# Nanobody designs against a bacterial HTH luxR-type domain-containing protein

Target sequence: MNSETTKPTQPSPLTRQEHNLLVQLAEGSTRTQVAKAWDISVSRVNLLMREVEKKLGARTTEHAVAIAIRSGWH

Starting nanobody: QVKLEESGGGSVQAGGSLRLSCAASGHTPYYAAMGWFRQVPGKEREGVARINTFSDKTWYADSVRDRFTISQDNAKNTVYLQMNSLKLEDTAIYYCTLFEKSDYDDSWKPKVWGQGTQVTVSS

In silico complex, binder last:
């Protein structure tokens, strides 16, 4: 009898804020627009994006978005 | 569609405490702040507390400063309002609210409203 065991879904390495950054960029926001919308500095947005790229092994914003979509993180 | 789920309201004696919760779900990446308004019937809604969910900066109305504390669990997209030393004047319907930062005047604009939860303080 095949016993269907549910594997735990691998959790996203991204925080909720990191996911939200990718969503806004994928929807066409610039980093400056994200910074204004969140009332934080552009430098802080850039640091956040650098961390996202590191966590995902991404070379670009578009690559990071593609990885997140393929992995079911969004 | 964005949904807000409020909980924690109810009745309490003056001097008591209540804790309100509000969880947001749906497409929320543009709402950088969450918080509460309250309304006494026949009066205008007034802001109570707001937290920027990205910076943790807070704001409180003078009438509740030092008695109410807003906090968040960012992973759950949830904010909490700890309401201590409750007074009769705190009796109201409390509405959870999501805010956007205005492009034009740098104000926080309420955009999404919860259904409201009643808080009743009795002597």
């Amino acid at each position: 009898m095949n016993s269907e065991t549910t594997k735990p879904t691998q959790p996203s390495p991204l925080t909720r804020q990191e996911h939200n950054l990718l969503v806004q960029l994928a929807e066409g926001s610039t980093r400056t627009q994200v910074a204004k919308a969140w009332d934080i500095s552009v430098s802080r947005v850039n640091l956040l994006m650098r961390e996202v790229e590191k966590k995902l092994g991404a070379r670009t914003t578009e690559h990071a978005v593609a990885i997140a979509i393929r992995s079911g993180w969004h | 569609q964005v949904k807000l789920e409020e909980s924690g309201g109810g009745s309490v004696q003056a001097g008591g405490s209540l804790r309100l919760s509000c969880a947001a779900s749906g497409h929320t990446p543009y709402y950088a702040a969450m918080g509460w308004f309250r309304q006494v019937p026949g009066k205008e809604r007034e802001g109570v507390a707001r937290i920027n969910t990205f910076s943790d900066k807070t704001w409180y109305a003078d009438s509740v400063r030092d008695r109410f504390t807003i906090s968040q669990d960012n992973a759950k997209n949830t904010v909490y309002l700890q309401m201590n030393s409750l007074k009769l004047e705190d009796t109201a319907i409390y509405y959870c609210t999501l805010f956007e930062k205005s492009d034009y005047d740098d104000s926080w604009k309420p955009k999404v409203w919860g259904q409201g939860t009643q808080v009743t303080v009795s002597s």

## The site

The site on this HTH luxR-type protein comprised a helical stretch from Arg16 to Glu27, helical residues Lys36, Ala37, Trp38 and Arg44, and loop residues Asp39 and Ile40. The starting nanobody reached it through all three CDRs and framework residue Asn77. All structures and binding effects here were computed, and none was measured.

Numbering is sequential along each chain, rather than by an antibody scheme. Every substitution was in the nanobody and was made on the baseline, the best design up to that point.

## The CDR loops around target Glu27 and Trp38

Design 1 was Tyr30Arg/Asn52Ser/Asp103Thr. In CDR1, Tyr30 had packed against target Gln24 and hydrogen-bonded to Glu27. Asn52 in CDR2 had bonded to the target's Trp38 backbone, and Asp103 in CDR3 had rested on its Lys36. The result was predicted to bind more loosely than the baseline. No reliable pose emerged, so the loss could not be traced to any one position.

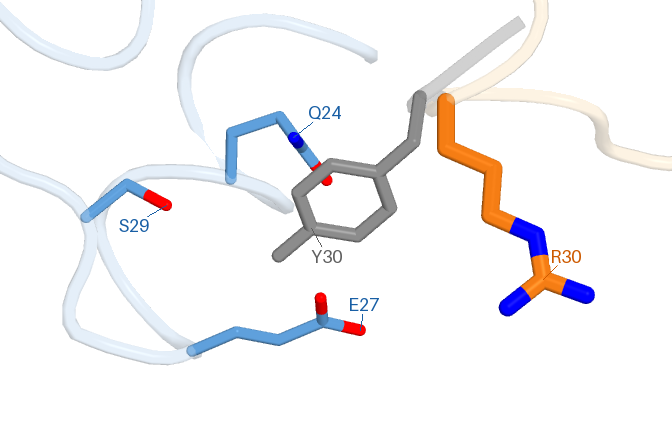
Tyr30Arg near target Gln24, Glu27 and Ser29, with the old side chain gray, the new one orange and target residues blue. Throughout, dashed lines are the polar contacts of just the one model drawn; only those that persist from model to model count as bonds in the text.

Design 2 was Tyr30Ser/Phe54Leu/Asp106Lys. Besides Tyr30, it replaced Phe54 in CDR2, which had packed on target Gln17 and Trp38 and made a backbone hydrogen bond with Arg44. Asp106 in CDR3 had no stable contact. Predicted binding was much lower, and the placement was uncertain. Removing two aromatic rings may have cost too much packing, though the charge reversal could also have contributed.

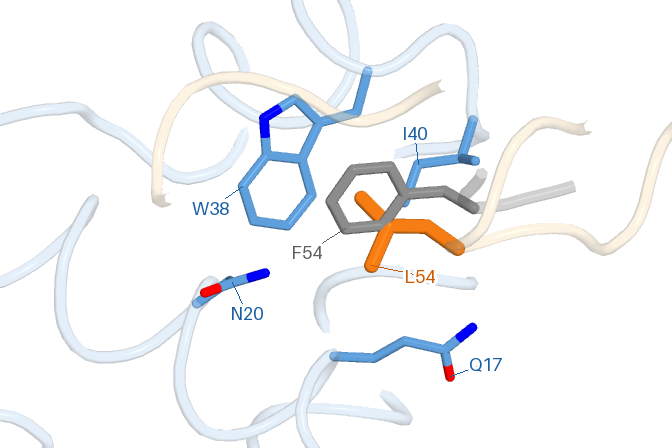
Phe54Leu beside target Gln17, Asn20, Trp38 and Ile40.

Design 3, Tyr30Ser/Ala32Tyr/Trp108Phe, again changed the partner of target Glu27. Ala32 in CDR1 had sat against target Trp38, and Trp108 in CDR3 against Asp39. The short version was that binding was likely far worse. The model did not settle on a pose, but a tyrosine may have been too bulky for the space alanine filled.

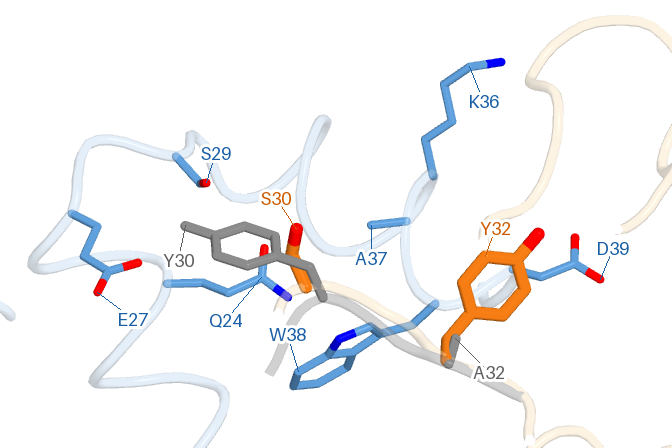
Tyr30Ser and Ala32Tyr overlaid on the baseline pose, near target Gln24, Glu27 and Trp38.

Design 4 combined Tyr30Asn/Thr53Trp/Ser55Thr. In CDR2, Thr53 had made a backbone hydrogen bond with target Gln17, while Ser55 only grazed Ile40 and Arg44. This was a predicted regression from the baseline, with no dependable geometry. Backbone bonds need a precisely placed loop, which a large tryptophan might have disturbed.

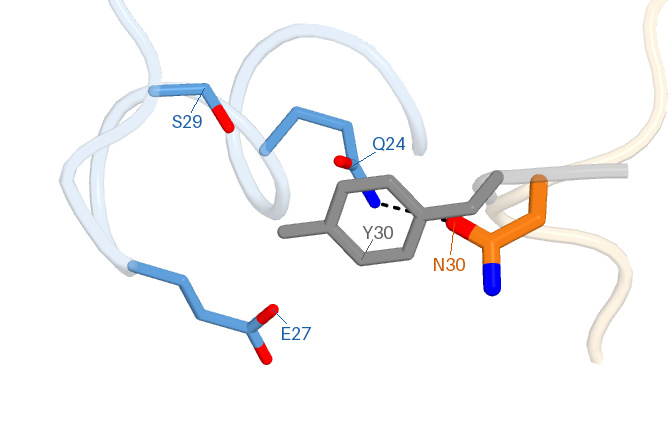
Tyr30Asn near target Gln24, Glu27 and Ser29.

Design 5, Tyr30Lys/Phe54Leu/Ser55Thr, replaced the rings lying on target Gln24 and Trp38, along with the peripheral serine. It was modelled as a looser binder and could not be placed with confidence. Lysine could in principle pair with target Glu27, but any such benefit did not carry this combination.

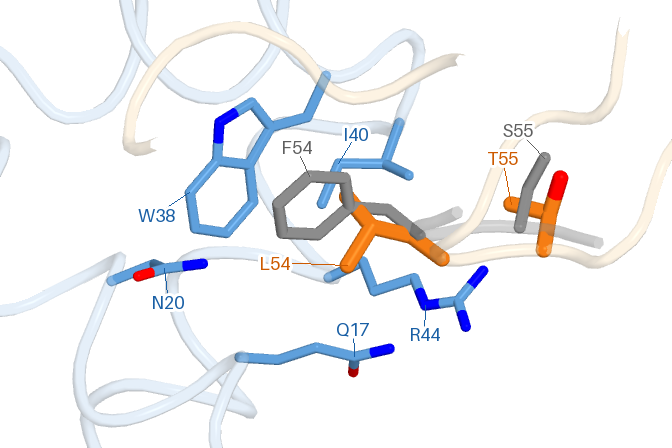
Phe54Leu and Ser55Thr near target Gln17, Trp38, Ile40 and Arg44.

Design 6 was Ser55Pro/Ser102Thr/Asp106Glu. Ser55 had touched the target only lightly, and the two CDR3 residues had no lasting contacts. Expected binding fell sharply, and the pose was unresolved. The old contacts did not explain this, although proline restricts the backbone and might have reshaped CDR2.

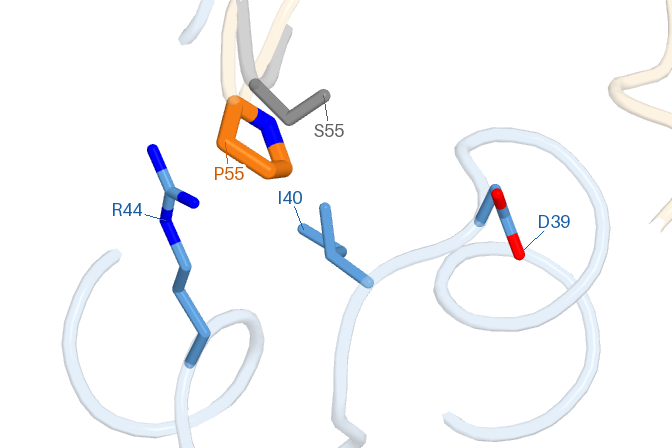
Ser55Pro overlaid on the baseline pose, near target Asp39, Ile40 and Arg44.

Design 7 made Phe54Leu alone, at the ring lying against target Gln17 and Trp38. Binding was likely worse, again without a trustworthy pose. Leucine is hydrophobic but branched, so the result suggested that this spot preferred a broad, flat face.

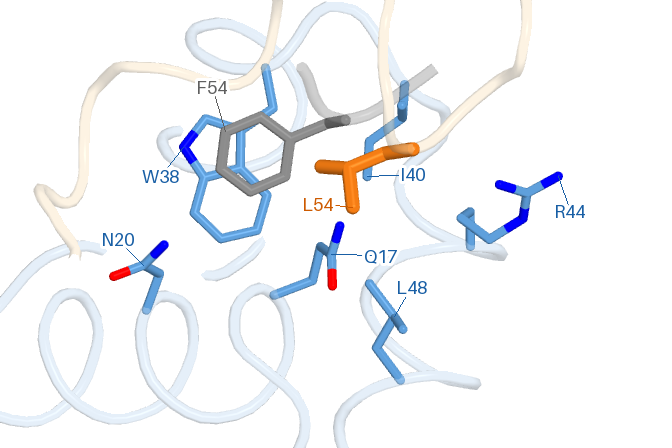
Phe54Leu among target Gln17, Asn20, Trp38, Ile40, Arg44 and Leu48.

Design 8, Pro29Ser/Tyr30Phe/Ala32Tyr, lay entirely in CDR1. Pro29 had packed on target Asn20 and Val23, with backbone hydrogen bonds involving Gln24 and Trp38. Tyr30 had bonded to target Glu27, and Ala32 had touched Trp38. The prediction was a step down from the baseline, with no clear placement. Lost nonpolar packing at 29 and crowding at 32 were both plausible causes. The starting nanobody remained the baseline.

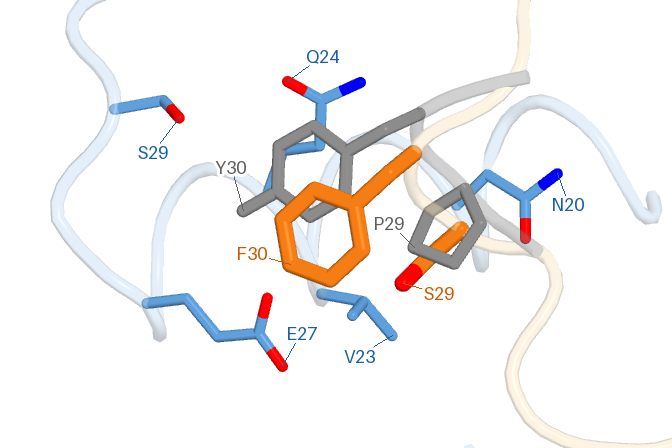
Pro29Ser and Tyr30Phe overlaid on the baseline pose, near target Asn20, Val23, Gln24 and Glu27.

## CDR3 at target Lys36 to Asp39, and the neighboring loops

Design 9 was Phe54Tyr/Glu100Arg/Lys101Arg. Phe54 had packed on target Gln17 and Trp38. In CDR3, Glu100 had no stable partner, while Lys101 packed on target Ala37 and Asp39 and formed a salt bridge with the latter. The result was predicted to bind more tightly, and all three substitutions were carried into a new baseline.

Tyr54 kept the old contacts and added a hydrogen bond to target Asn20. Arg101 kept the packing and salt bridge and also bonded to the target's Lys36 backbone, while Arg100 found no steady partner. The tyrosine hydroxyl and the arginine guanidinium at 101 probably each added a polar contact without sacrificing fit, though this design could not divide the credit.

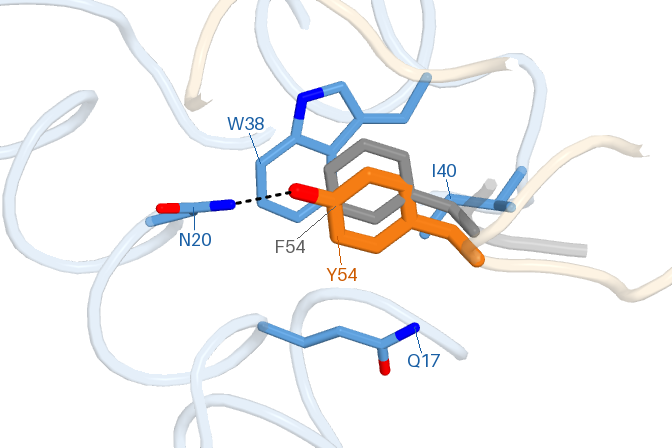
Phe54Tyr beside target Gln17, Asn20, Trp38 and Ile40.

Design 10, Arg101Asn, replaced the residue spanning target Lys36, Ala37 and Asp39. Computed binding was much lower, and no convincing pose remained. Asparagine is short and neutral, so it could not form the salt bridge and probably could not cover the same surface.

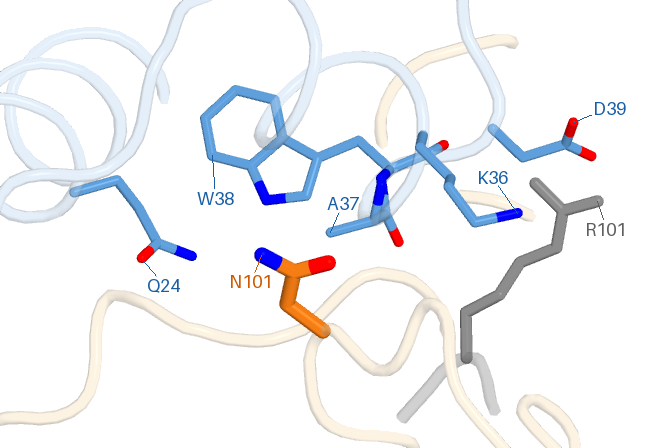
Arg101Asn overlaid on the baseline pose, near target Lys36, Ala37, Trp38 and Asp39.

Design 11 was His27Asn/Tyr30Lys/Tyr54Met. His27 in CDR1 had bonded to target Glu27 at the start but had no stable contact in this baseline. Tyr30 still engaged target Gln24 and Glu27, and Tyr54 engaged Gln17, Asn20, Trp38 and Arg44. Binding was likely far worse. Asn27 only brushed target Asn20, and Lys30 brushed Gln24 without pairing with Glu27. Met54 kept the packing and backbone bond but lost the bond to target Asn20. The missing polar contacts and ring faces may have acted together.

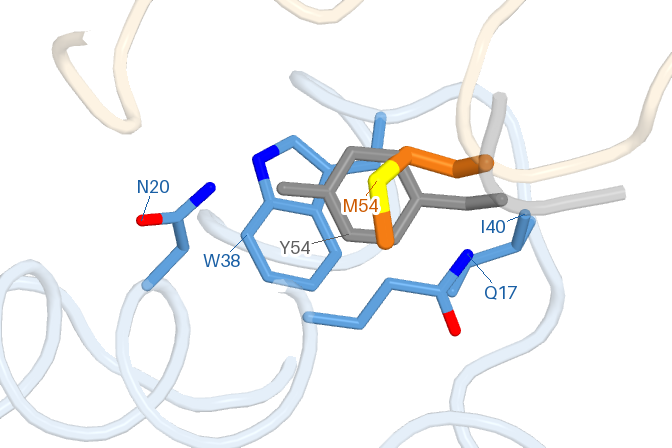
Tyr54Met beside target Gln17, Asn20, Trp38 and Ile40.

Design 12 was Gly26Ile/Tyr30Val/Trp108Leu. Gly26 had no regular contact, Tyr30 lay against target Gln24 and Glu27, and Trp108 now only skimmed target Ala37, Trp38 and Asp39. This was a large predicted regression, with an uncertain pose. Glycine and tryptophan can both support loop shape, so part of the cost may have arisen within the nanobody.

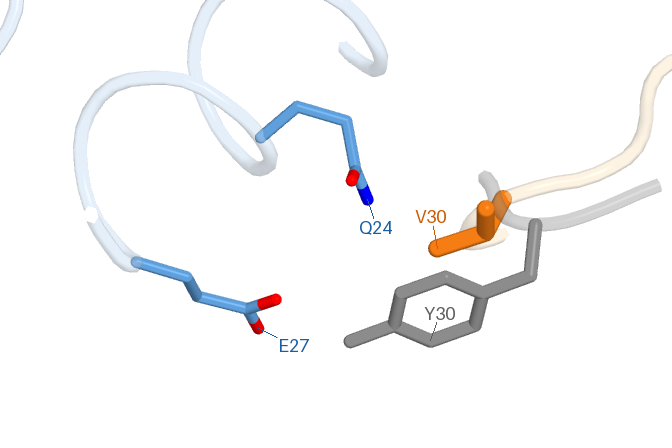
Tyr30Val near target Gln24 and Glu27.

Design 13 was Ser55Ile/Arg101Lys/Asp106Tyr. Ser55 had grazed target Ile40, and Arg101 had spanned Lys36, Ala37 and Asp39. In this baseline, Asp106 also formed a salt bridge with target Lys36. The design was expected to bind much more loosely and had no reliable placement. Lysine preserved the charge at 101, but both polar links to target Lys36 may have been lost.

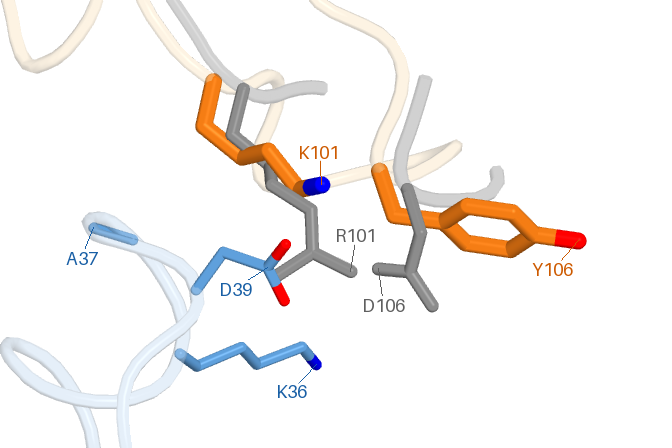
Arg101Lys and Asp106Tyr near target Lys36, Ala37 and Asp39.

Design 14, Arg101Gly, removed the side chain that paired with target Asp39. Predicted binding dropped steeply. Gly101 made only slight contact with target Ala37. The nanobody's Lys57 came to rest on target Asp39, and Pro29 lost its backbone bond with target Trp38. Together with Arg101Asn, this suggested that position 101 needed reach and positive charge.

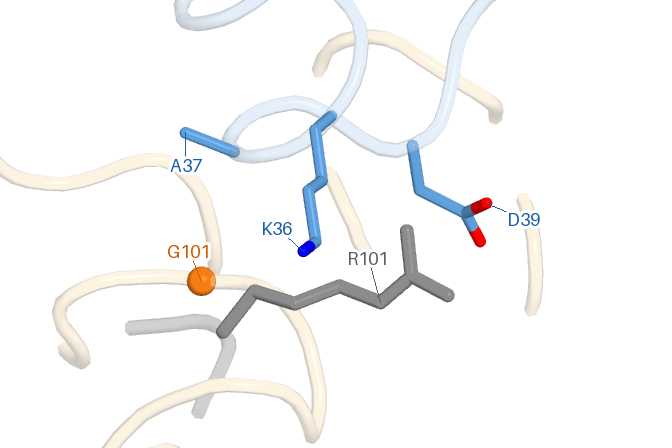
Arg101Gly near target Lys36, Ala37 and Asp39.

## CDR2 beside target Gln17 and Ile40

Design 15, Ser55Glu, changed the residue at the edge of target Ile40. Binding was likely worse. Glu55 packed on that isoleucine and the nanobody's Thr28 gained a hydrogen bond to target Arg16, but Pro29 lost its backbone bond with target Trp38. The added contacts evidently did not compensate, perhaps because a carboxylate sat poorly by nonpolar Ile40 and acidic Asp39.

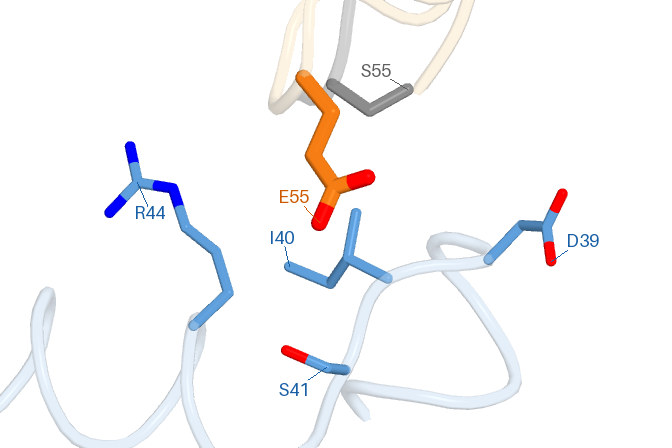
Ser55Glu near target Asp39, Ile40, Ser41 and Arg44.

Design 16, Tyr54His, changed the ring that packed on target Gln17 and Trp38 and bonded with Asn20 and Arg44. It was a predicted regression. His54 packed on target Gln17, Trp38 and Ile40 and hydrogen-bonded to Gln17. The bonds with Asn20 and Arg44 disappeared, as did the one between Pro29 and target Trp38. The smaller, more polar ring probably seated the loop less well.

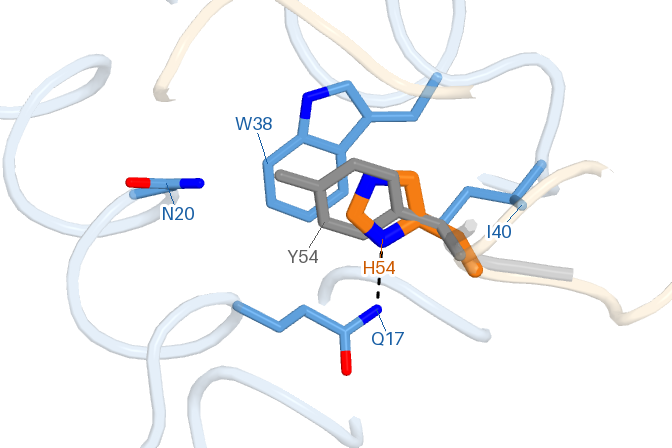
Tyr54His beside target Gln17, Asn20, Trp38 and Ile40.

## CDR1 along the target helix

Design 17 was Pro29Val. The proline had packed on target Asn20, Val23 and Gln24, with backbone bonds involving Gln24 and Trp38. The result was modelled as a tighter binder and became the baseline. Val29 retained only the packing on target Asn20 and Val23, so the contacts did not explain the gain. Valine may have kept a compact nonpolar fit while letting the loop relax.

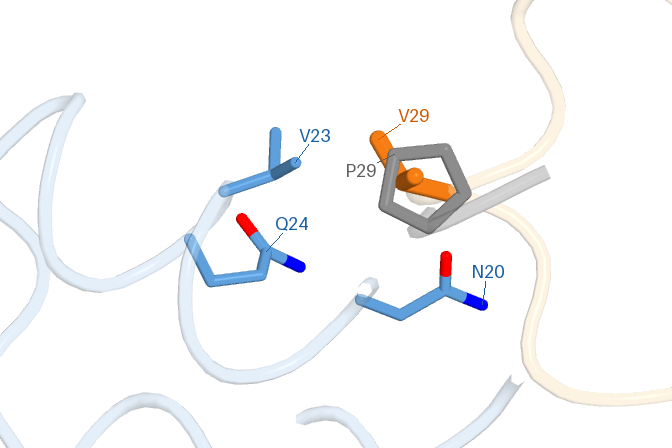
Pro29Val near target Asn20, Val23 and Gln24.

Design 18, Tyr30Leu, replaced a tyrosine whose remaining contact was the hydrogen bond to target Glu27. Predicted binding held about steady, and the substitution was not kept. Leu30 lost that bond and only brushed target Gln24. The bond therefore seemed dispensable in this background, and the earlier losses involving position 30 could not be assigned to it alone.

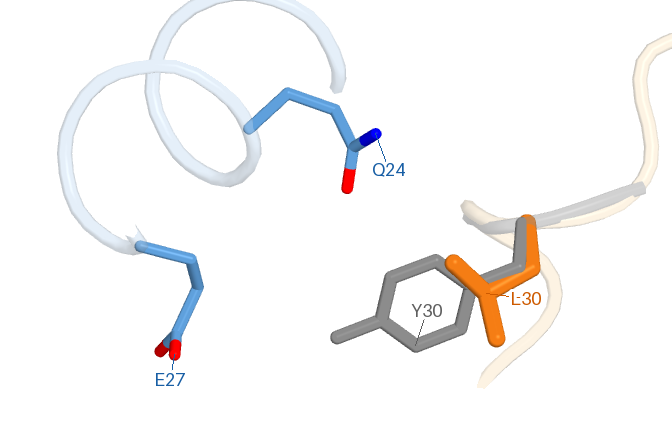
Tyr30Leu near target Gln24 and Glu27.

## The whole interface

The best nanobody was design 17, which differed from the start by Pro29Val/Phe54Tyr/Glu100Arg/Lys101Arg. It was predicted to bind far better than the starting nanobody, with moderate confidence in the modelled interface.

Final nanobody: QVKLEESGGGSVQAGGSLRLSCAASGHTVYYAAMGWFRQVPGKEREGVARINTYSDKTWYADSVRDRFTISQDNAKNTVYLQMNSLKLEDTAIYYCTLFRRSDYDDSWKPKVWGQGTQVTVSS

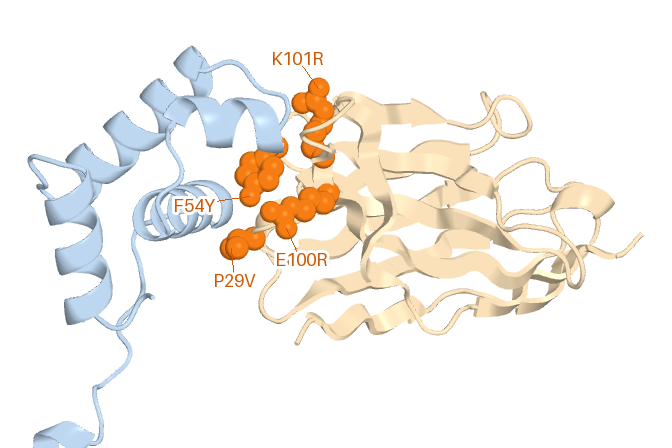
The final complex, with the target pale blue, the nanobody pale orange and the side chains that differ from the start as orange spheres.

The predictions favored a long, positive side chain at nanobody position 101, with arginine able to pair with target Asp39, cover Ala37 and reach the Lys36 backbone. At 54 they favored a large aromatic ring against target Gln17 and Trp38, with tyrosine also bonding to Asn20. At 29 they favored compact, nonpolar valine against target Asn20 and Val23.

Supporting contacts in the final model joined nanobody Ala32 and Asn52 to target Trp38, Thr53 to Gln17, Thr28 and Asn77 to Arg16, and Trp108 to Asp39. Position 30 accepted leucine as well as tyrosine, and the contribution of Arg100 was never isolated.

The predictions argued against short, neutral residues at 101, leucine or histidine at 54, and glutamate at 55. Bulky residues at 32 or 53, proline at 55 and replacements of Asp106 or Trp108 also fared poorly, but only in combinations, so the case for avoiding them was weaker.